# Substitutions in an antibody Fv against a MobA/VirD2-like nuclease domain

The target was a MobA/VirD2-like nuclease domain-containing protein from Enterobacterales.

Target sequence: MKGMQKIKRGKSFAGVAQYALKPGAHHKCDPVVIGGNMLGDSALELVAEFDRSKQLRPDVQKPIWHNSLRLPQGESLTNEQWKRIADDYMKRMGFGDTHLRCYVLHDDQAGQHIHIIVVV

Starting Fv, with heavy and light chains each numbered sequentially: VH: QVQLVQSGSEVKKPGASVTVSCKASGYTFTDPFMHWVRQAPGQGLEWIGWIYPFNGVTNYGQKFEDRVSMTRETSISTAYMELRSLRSDDTAVYYCLTKVRLDGSIPHYWGQGTLVTVSS VL: DIQMTQSPSTLSASVGDRVTITCRASQTVNIIVAWYQQKPGKAPNILIYKASNLGNGVPARFSGGGSGTEFTLTISGLQPDDFATYYCQQSKYDPSTFGQGTKVEIK

All structures here were modeled, and every binding effect is a prediction drawn from them rather than a measurement.

1. The mutant with heavy aspartate 31 to threonine, tyrosine 52 to phenylalanine and valine 57 to leucine was predicted to be a stronger binder than the starting Fv. Heavy Thr31 hydrogen-bonded to target Arg52 and lay against it, replacing a salt bridge. Heavy Phe52 kept the tyrosine's contacts with target Ala48, Glu49 and Arg52, suggesting that the hydroxyl was dispensable, while heavy Leu57 just reached target Ala48. No substitution could be credited alone, and all three entered the working design.

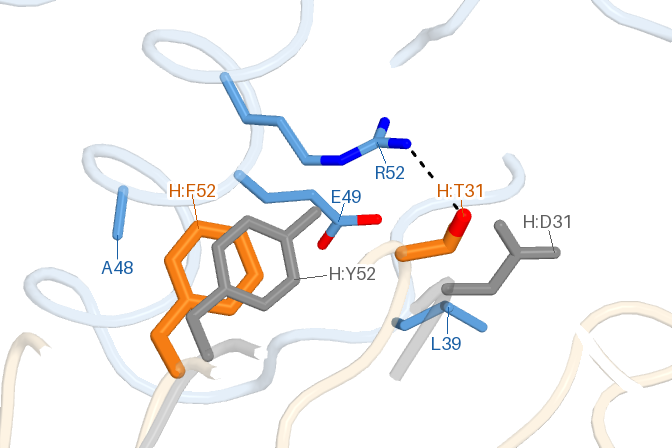
Heavy tyrosine 52 to phenylalanine and aspartate 31 to threonine near target Ala48, Glu49 and Arg52, with old side chains gray, new ones orange and target residues blue. These views use one predicted model apiece and draw its polar contacts as dashes; some don't hold up in repeat predictions, and the text doesn't count them.

2. With heavy phenylalanine 33 to arginine, phenylalanine 54 to tyrosine and lysine 99 to isoleucine, the Fv seemed in the model to bind far less strongly than the working design. Heavy Phe33 had rested on target Gly40, Glu45, Ala48 and Glu49, and heavy Phe54 on target Arg52 and Gln55. Heavy Lys99 had formed a salt bridge with target Asp41, which isoleucine cannot do. The mutant could not be placed reliably, so its new contacts were unknown.

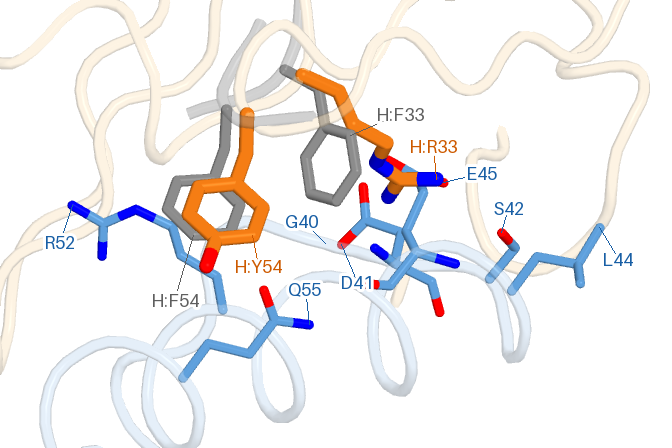
Heavy phenylalanine 33 to arginine and phenylalanine 54 to tyrosine, laid onto the earlier pose near target Glu45, Arg52 and Gln55.

3. For heavy phenylalanine 52 to serine with light isoleucine 31 to valine, the prediction was a large loss of binding. Serine kept none of the ring's contacts with target Ala48, Glu49 and Arg52. Light Val31 only grazed target Val32 and Val33, whereas isoleucine had lain against target Ile34 and Asn79. New contacts elsewhere, including a salt bridge from heavy Lys99 to target Glu45, apparently did not repay the lost packing.

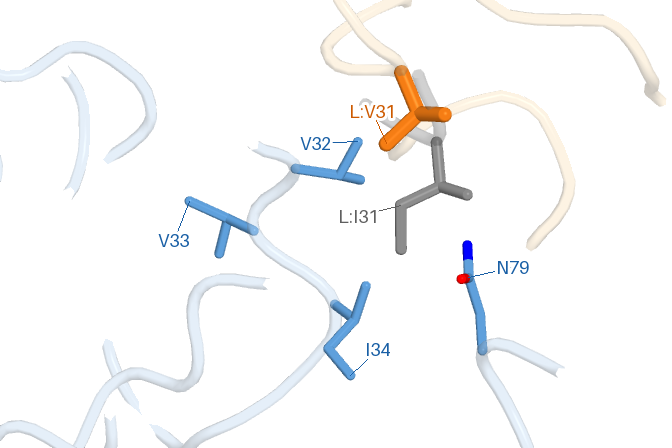
Light isoleucine 31 to valine beside target Val32, Val33, Ile34 and Asn79.

4. The modeled complex suggested that heavy threonine 31 to aspartate and phenylalanine 33 to leucine, with light asparagine 30 to glycine, left binding about unchanged. Heavy Asp31 restored the salt bridge with target Arg52, while heavy Leu33 held only target Glu45. Light Gly30 gave up a hydrogen bond to target Asn79 and most of its contact with target Val32. Added contacts, including a hydrogen bond from heavy Lys99 to the backbone of target Leu39, may have offset these losses. The working design was kept.

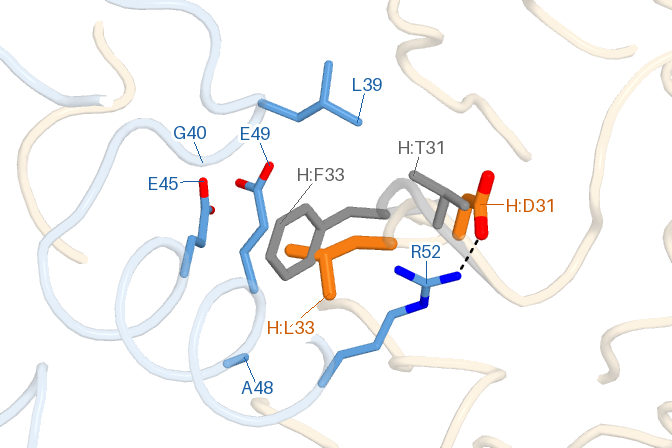
Heavy phenylalanine 33 to leucine and threonine 31 to aspartate near target Glu45, Ala48, Glu49 and Arg52.

5. Heavy lysine 99 to serine and isoleucine 106 to valine, with light serine 91 to glycine, gave a binder predicted to be much looser than the working design. Heavy Ile106 had leaned on target Leu39, while heavy Lys99 and light Ser91 had both met target Asp41. No dependable pose emerged, but shortening all three side chains and removing the charge plausibly weakened the hold on this target loop.

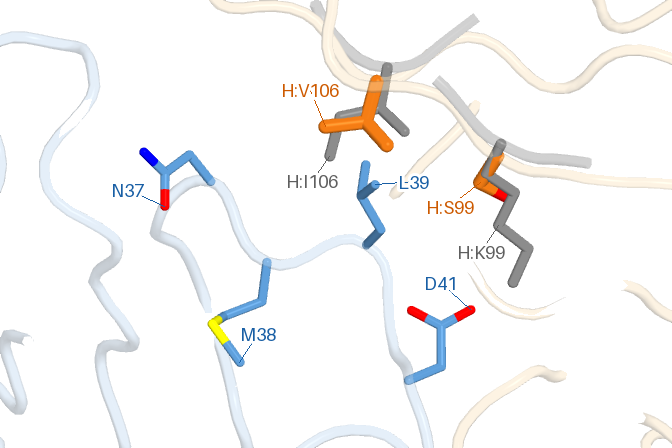
Heavy isoleucine 106 to valine and lysine 99 to serine, laid onto the earlier pose near target Leu39 and Asp41.

6. Modeling suggested that, upon heavy aspartate 103 to serine, light isoleucine 32 to leucine and light aspartate 94 to arginine, the Fv gained affinity. Light Leu32 kept its contact with target Asp41 and added target Val32, and light Lys92 formed a salt bridge with target Asp30. Neither heavy Ser103 nor light Arg94 touched the target steadily, although removing two negative charges may have suited this acidic surface. All three were carried forward.

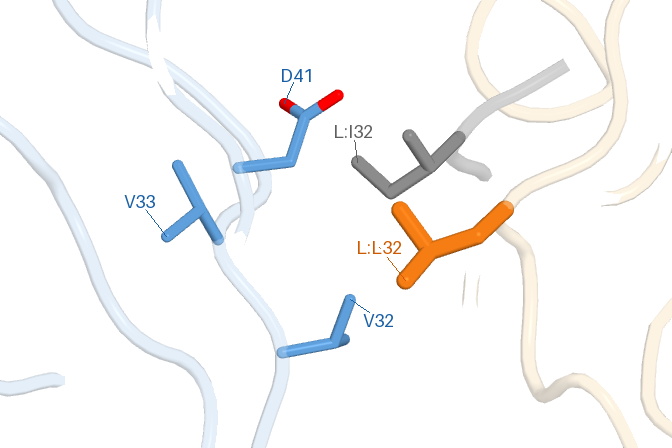
Light isoleucine 32 to leucine beside target Val32, Val33 and Asp41.

7. The mutant with heavy threonine 31 to alanine and proline 107 to tyrosine, set against the working design, was computed to be a stronger binder. Heavy Ala31 lost the hydrogen bond to target Arg52, while neighboring heavy Thr30 gained one. Heavy position 107 made no lasting contact before or after, and heavy Arg101 lost a salt bridge with target Glu49. The contacts did not explain the gain. Both substitutions joined the working design.

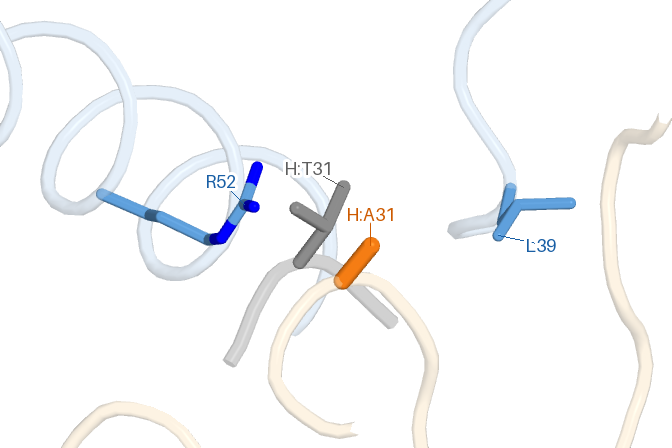
Heavy threonine 31 to alanine near target Leu39 and Arg52.

8. With heavy lysine 99 to leucine and light isoleucine 31 to glycine, the Fv appeared in the model to bind far less strongly. The lysine had lain along target Leu39, hydrogen-bonded to its backbone and paired with target Asp41. Leucine, lacking the amine, merely brushed Leu39. Light Gly31 lost contact with target Val32. Every mutant lacking heavy Lys99 had fared badly, which pointed to a need for its charge and reach, although it was never replaced alone.

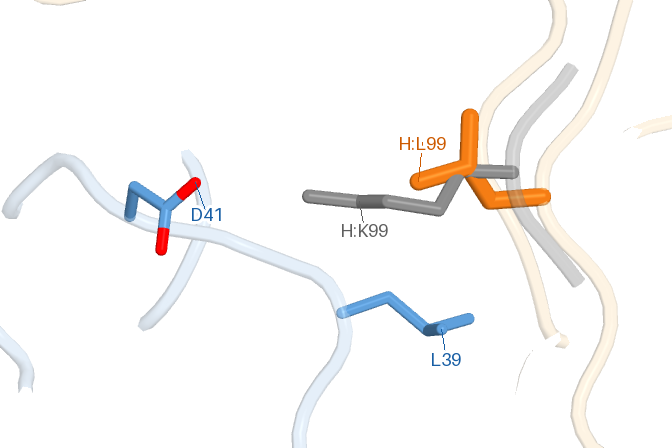
Heavy lysine 99 to leucine beside target Leu39 and Asp41.

9. The predicted result of heavy phenylalanine 33 to isoleucine with tryptophan 50 to tyrosine was a large loss. Heavy Ile33 kept target Glu45 but not Ala48 or Glu49. Heavy Tyr50 scarcely reached target Leu44, whereas tryptophan had covered both Leu44 and Glu45. Since leucine at heavy 33 had been tolerated with similarly reduced contact, the smaller ring at heavy 50 was a likely contributor, though isoleucine's branching could also have mattered.

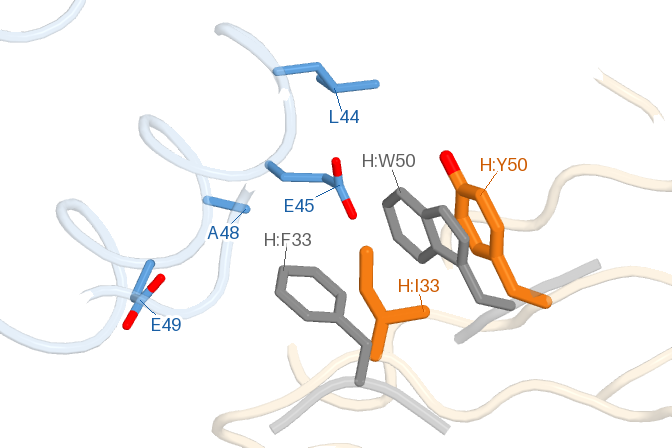
Heavy phenylalanine 33 to isoleucine and tryptophan 50 to tyrosine near target Leu44, Glu45, Ala48 and Glu49.

10. The modeled complex indicated that heavy phenylalanine 33 to arginine, with light asparagine 30 to tyrosine and tyrosine 93 to threonine, loosened binding greatly. Heavy Arg33 formed salt bridges with target Glu45 and Glu49 and a hydrogen bond to the backbone of target Leu39, but left target Ala48. Light Tyr30 lay against target Cys29 and Val32 without the former hydrogen bond to the backbone of target Asp30, and light Thr93 lost a marginal contact with Asp30. The new ion pairs may not have repaid the cost of stripping water from the charges.

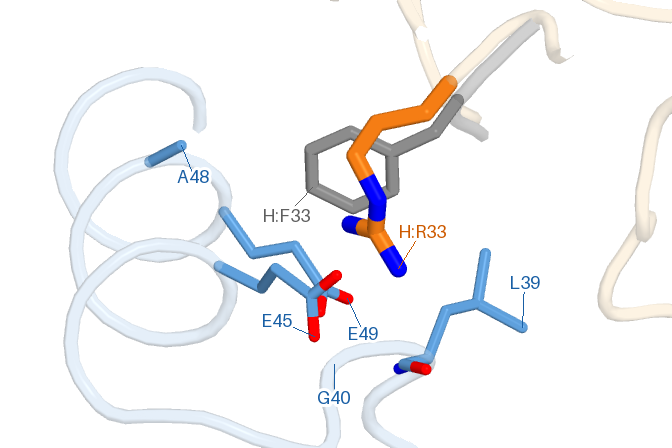
Heavy phenylalanine 33 to arginine near target Leu39, Glu45, Ala48 and Glu49.

11. Heavy phenylalanine 54 to leucine and isoleucine 106 to threonine, with light asparagine 30 to histidine, yielded a binder expected to be much looser than the working design. The original residues had engaged separate parts of the target: heavy Phe54 at Arg52, Gln55 and Leu56, heavy Ile106 at Leu39, and light Asn30 at Asp30 and Val32. Reduced nonpolar surface was a possible cause, but the pose was too uncertain to tell.

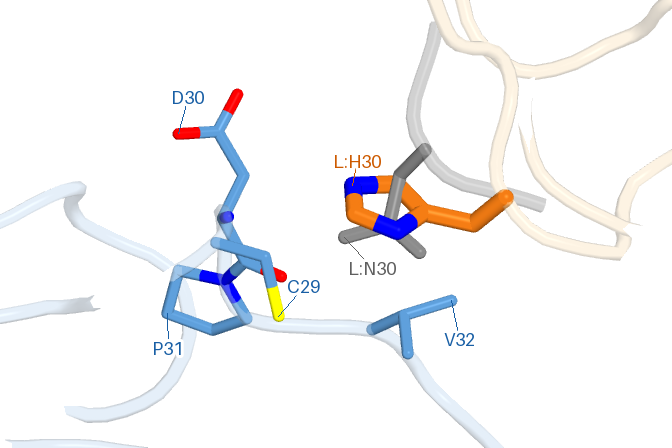
Light asparagine 30 to histidine near target Cys29, Asp30, Pro31 and Val32.

12. Modeling suggested that, upon heavy phenylalanine 52 to tyrosine, phenylalanine 54 to leucine and arginine 101 to leucine, the Fv lost much of its affinity. Heavy Tyr52 preserved the contacts with target Ala48 and Arg52, but heavy Leu54 fell short of target Leu56. Heavy Leu101 could not replace the arginine's hydrogen bonds to the backbone of target Gly36 and Asn37. Heavy Thr30 and light Asn30 also lost hydrogen bonds, so the cause could not be localized.

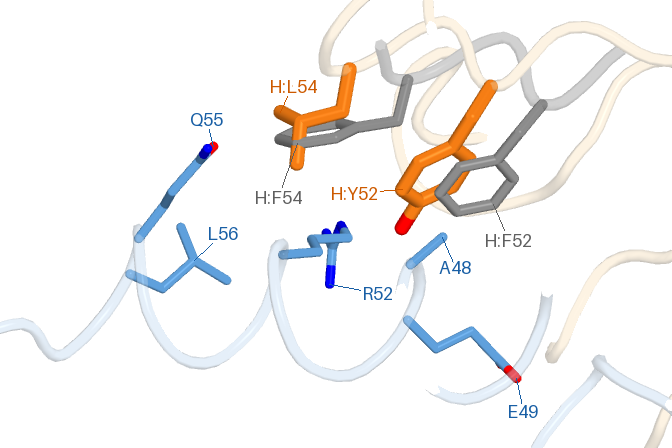
Heavy phenylalanine 52 to tyrosine and phenylalanine 54 to leucine near target Ala48, Arg52, Gln55 and Leu56.

13. The mutant with heavy isoleucine 106 to valine and light leucine 32 to arginine was predicted to be a far weaker binder. Heavy Val106 still met target Leu39. Light Arg32 hydrogen-bonded to the backbone of target Asp41 but formed no salt bridge and abandoned target Val32. Heavy Phe33 and Phe54 also lost contacts. An unpaired charge in place of nonpolar packing was a plausible cause, though the valine could not be excluded.

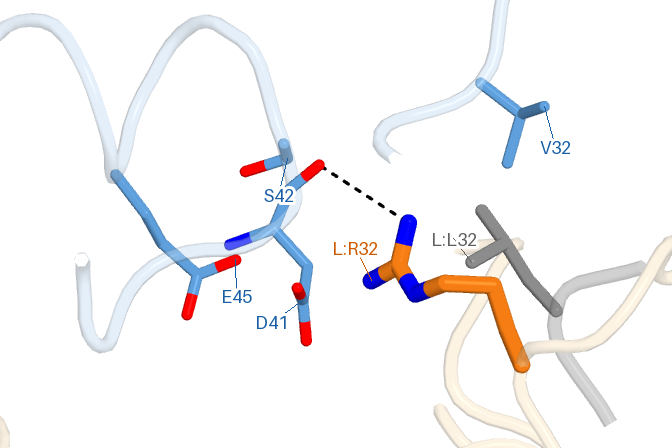
Light leucine 32 to arginine near target Val32, Asp41, Ser42 and Glu45.

14. With heavy phenylalanine 54 to methionine, heavy asparagine 59 to serine and light tyrosine 93 to alanine, the modeled Fv seemed to bind less strongly. Heavy Met54 still reached target Arg52, Gln55 and Leu56, while heavy Ser59 and light Ala93 lost only faint contacts with target Leu44 and Asp30, respectively. The contacts explained little, although a flexible chain may fit that helix less well than a rigid ring.

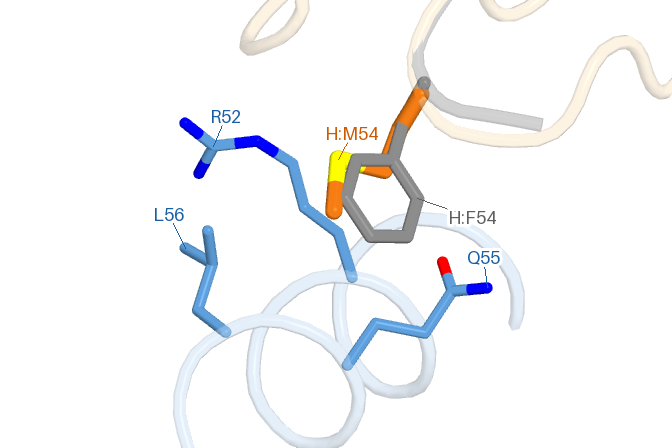
Heavy phenylalanine 54 to methionine beside target Arg52, Gln55 and Leu56.

15. For heavy asparagine 59 to valine, heavy arginine 101 to leucine and light asparagine 53 to aspartate, the prediction was essentially no change in binding. Heavy Val59 remained at the fringe of target Leu44. Heavy Leu101 rested on target Asn37 without the backbone hydrogen bonds, while light Asp53 gained a salt bridge with target Lys83, perhaps in compensation. Heavy Arg101 thus appeared replaceable, making it a less likely sole cause of the loss in mutant 12. The substitutions were not retained.

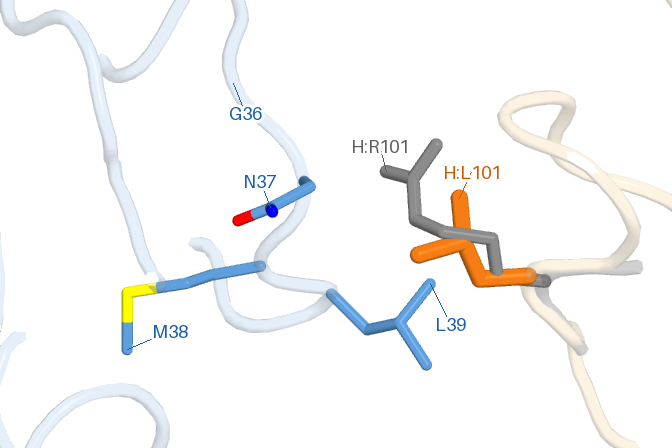
Heavy arginine 101 to leucine beside target Gly36, Asn37, Met38 and Leu39.

The best design overall was mutant 7, which had a confidently modeled interface and was predicted to bind far better than the starting Fv. It carried heavy Ala31, Phe52, Leu57, Ser103 and Tyr107, with light Leu32 and Arg94.

Final sequence: VH: QVQLVQSGSEVKKPGASVTVSCKASGYTFTAPFMHWVRQAPGQGLEWIGWIFPFNGLTNYGQKFEDRVSMTRETSISTAYMELRSLRSDDTAVYYCLTKVRLSGSIYHYWGQGTLVTVSS VL: DIQMTQSPSTLSASVGDRVTITCRASQTVNILVAWYQQKPGKAPNILIYKASNLGNGVPARFSGGGSGTEFTLTISGLQPDDFATYYCQQSKYRPSTFGQGTKVEIK

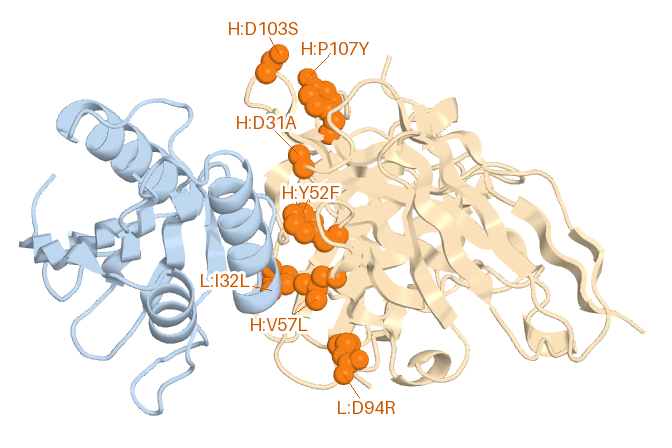
The final complex, with the target pale blue, the binder pale orange and side chains that differ from the start as orange spheres.

The predictions favored aromatic side chains at heavy 33, 50, 52 and 54, covering the target's helical surface from Leu44 to Leu56, although leucine was tolerated at heavy 33. At the adjoining target loop they favored heavy Lys99 against Asp41 and heavy Ile106 against Leu39. Target Val32 was best served by the nonpolar light Ile31 and Leu32, and target Asp30 by light Asn30 and Lys92. Heavy 31 and 101 allowed more latitude.

The predictions disfavored mutants that removed heavy Lys99, replaced heavy Phe54, shrank heavy 50, 52 or 106 or light 31, or put a ring at light 30. They also disfavored arginine at heavy 33 or light 32, despite the nearby target carboxylates. Because substitutions always came in groups, each of these preferences remained an inference.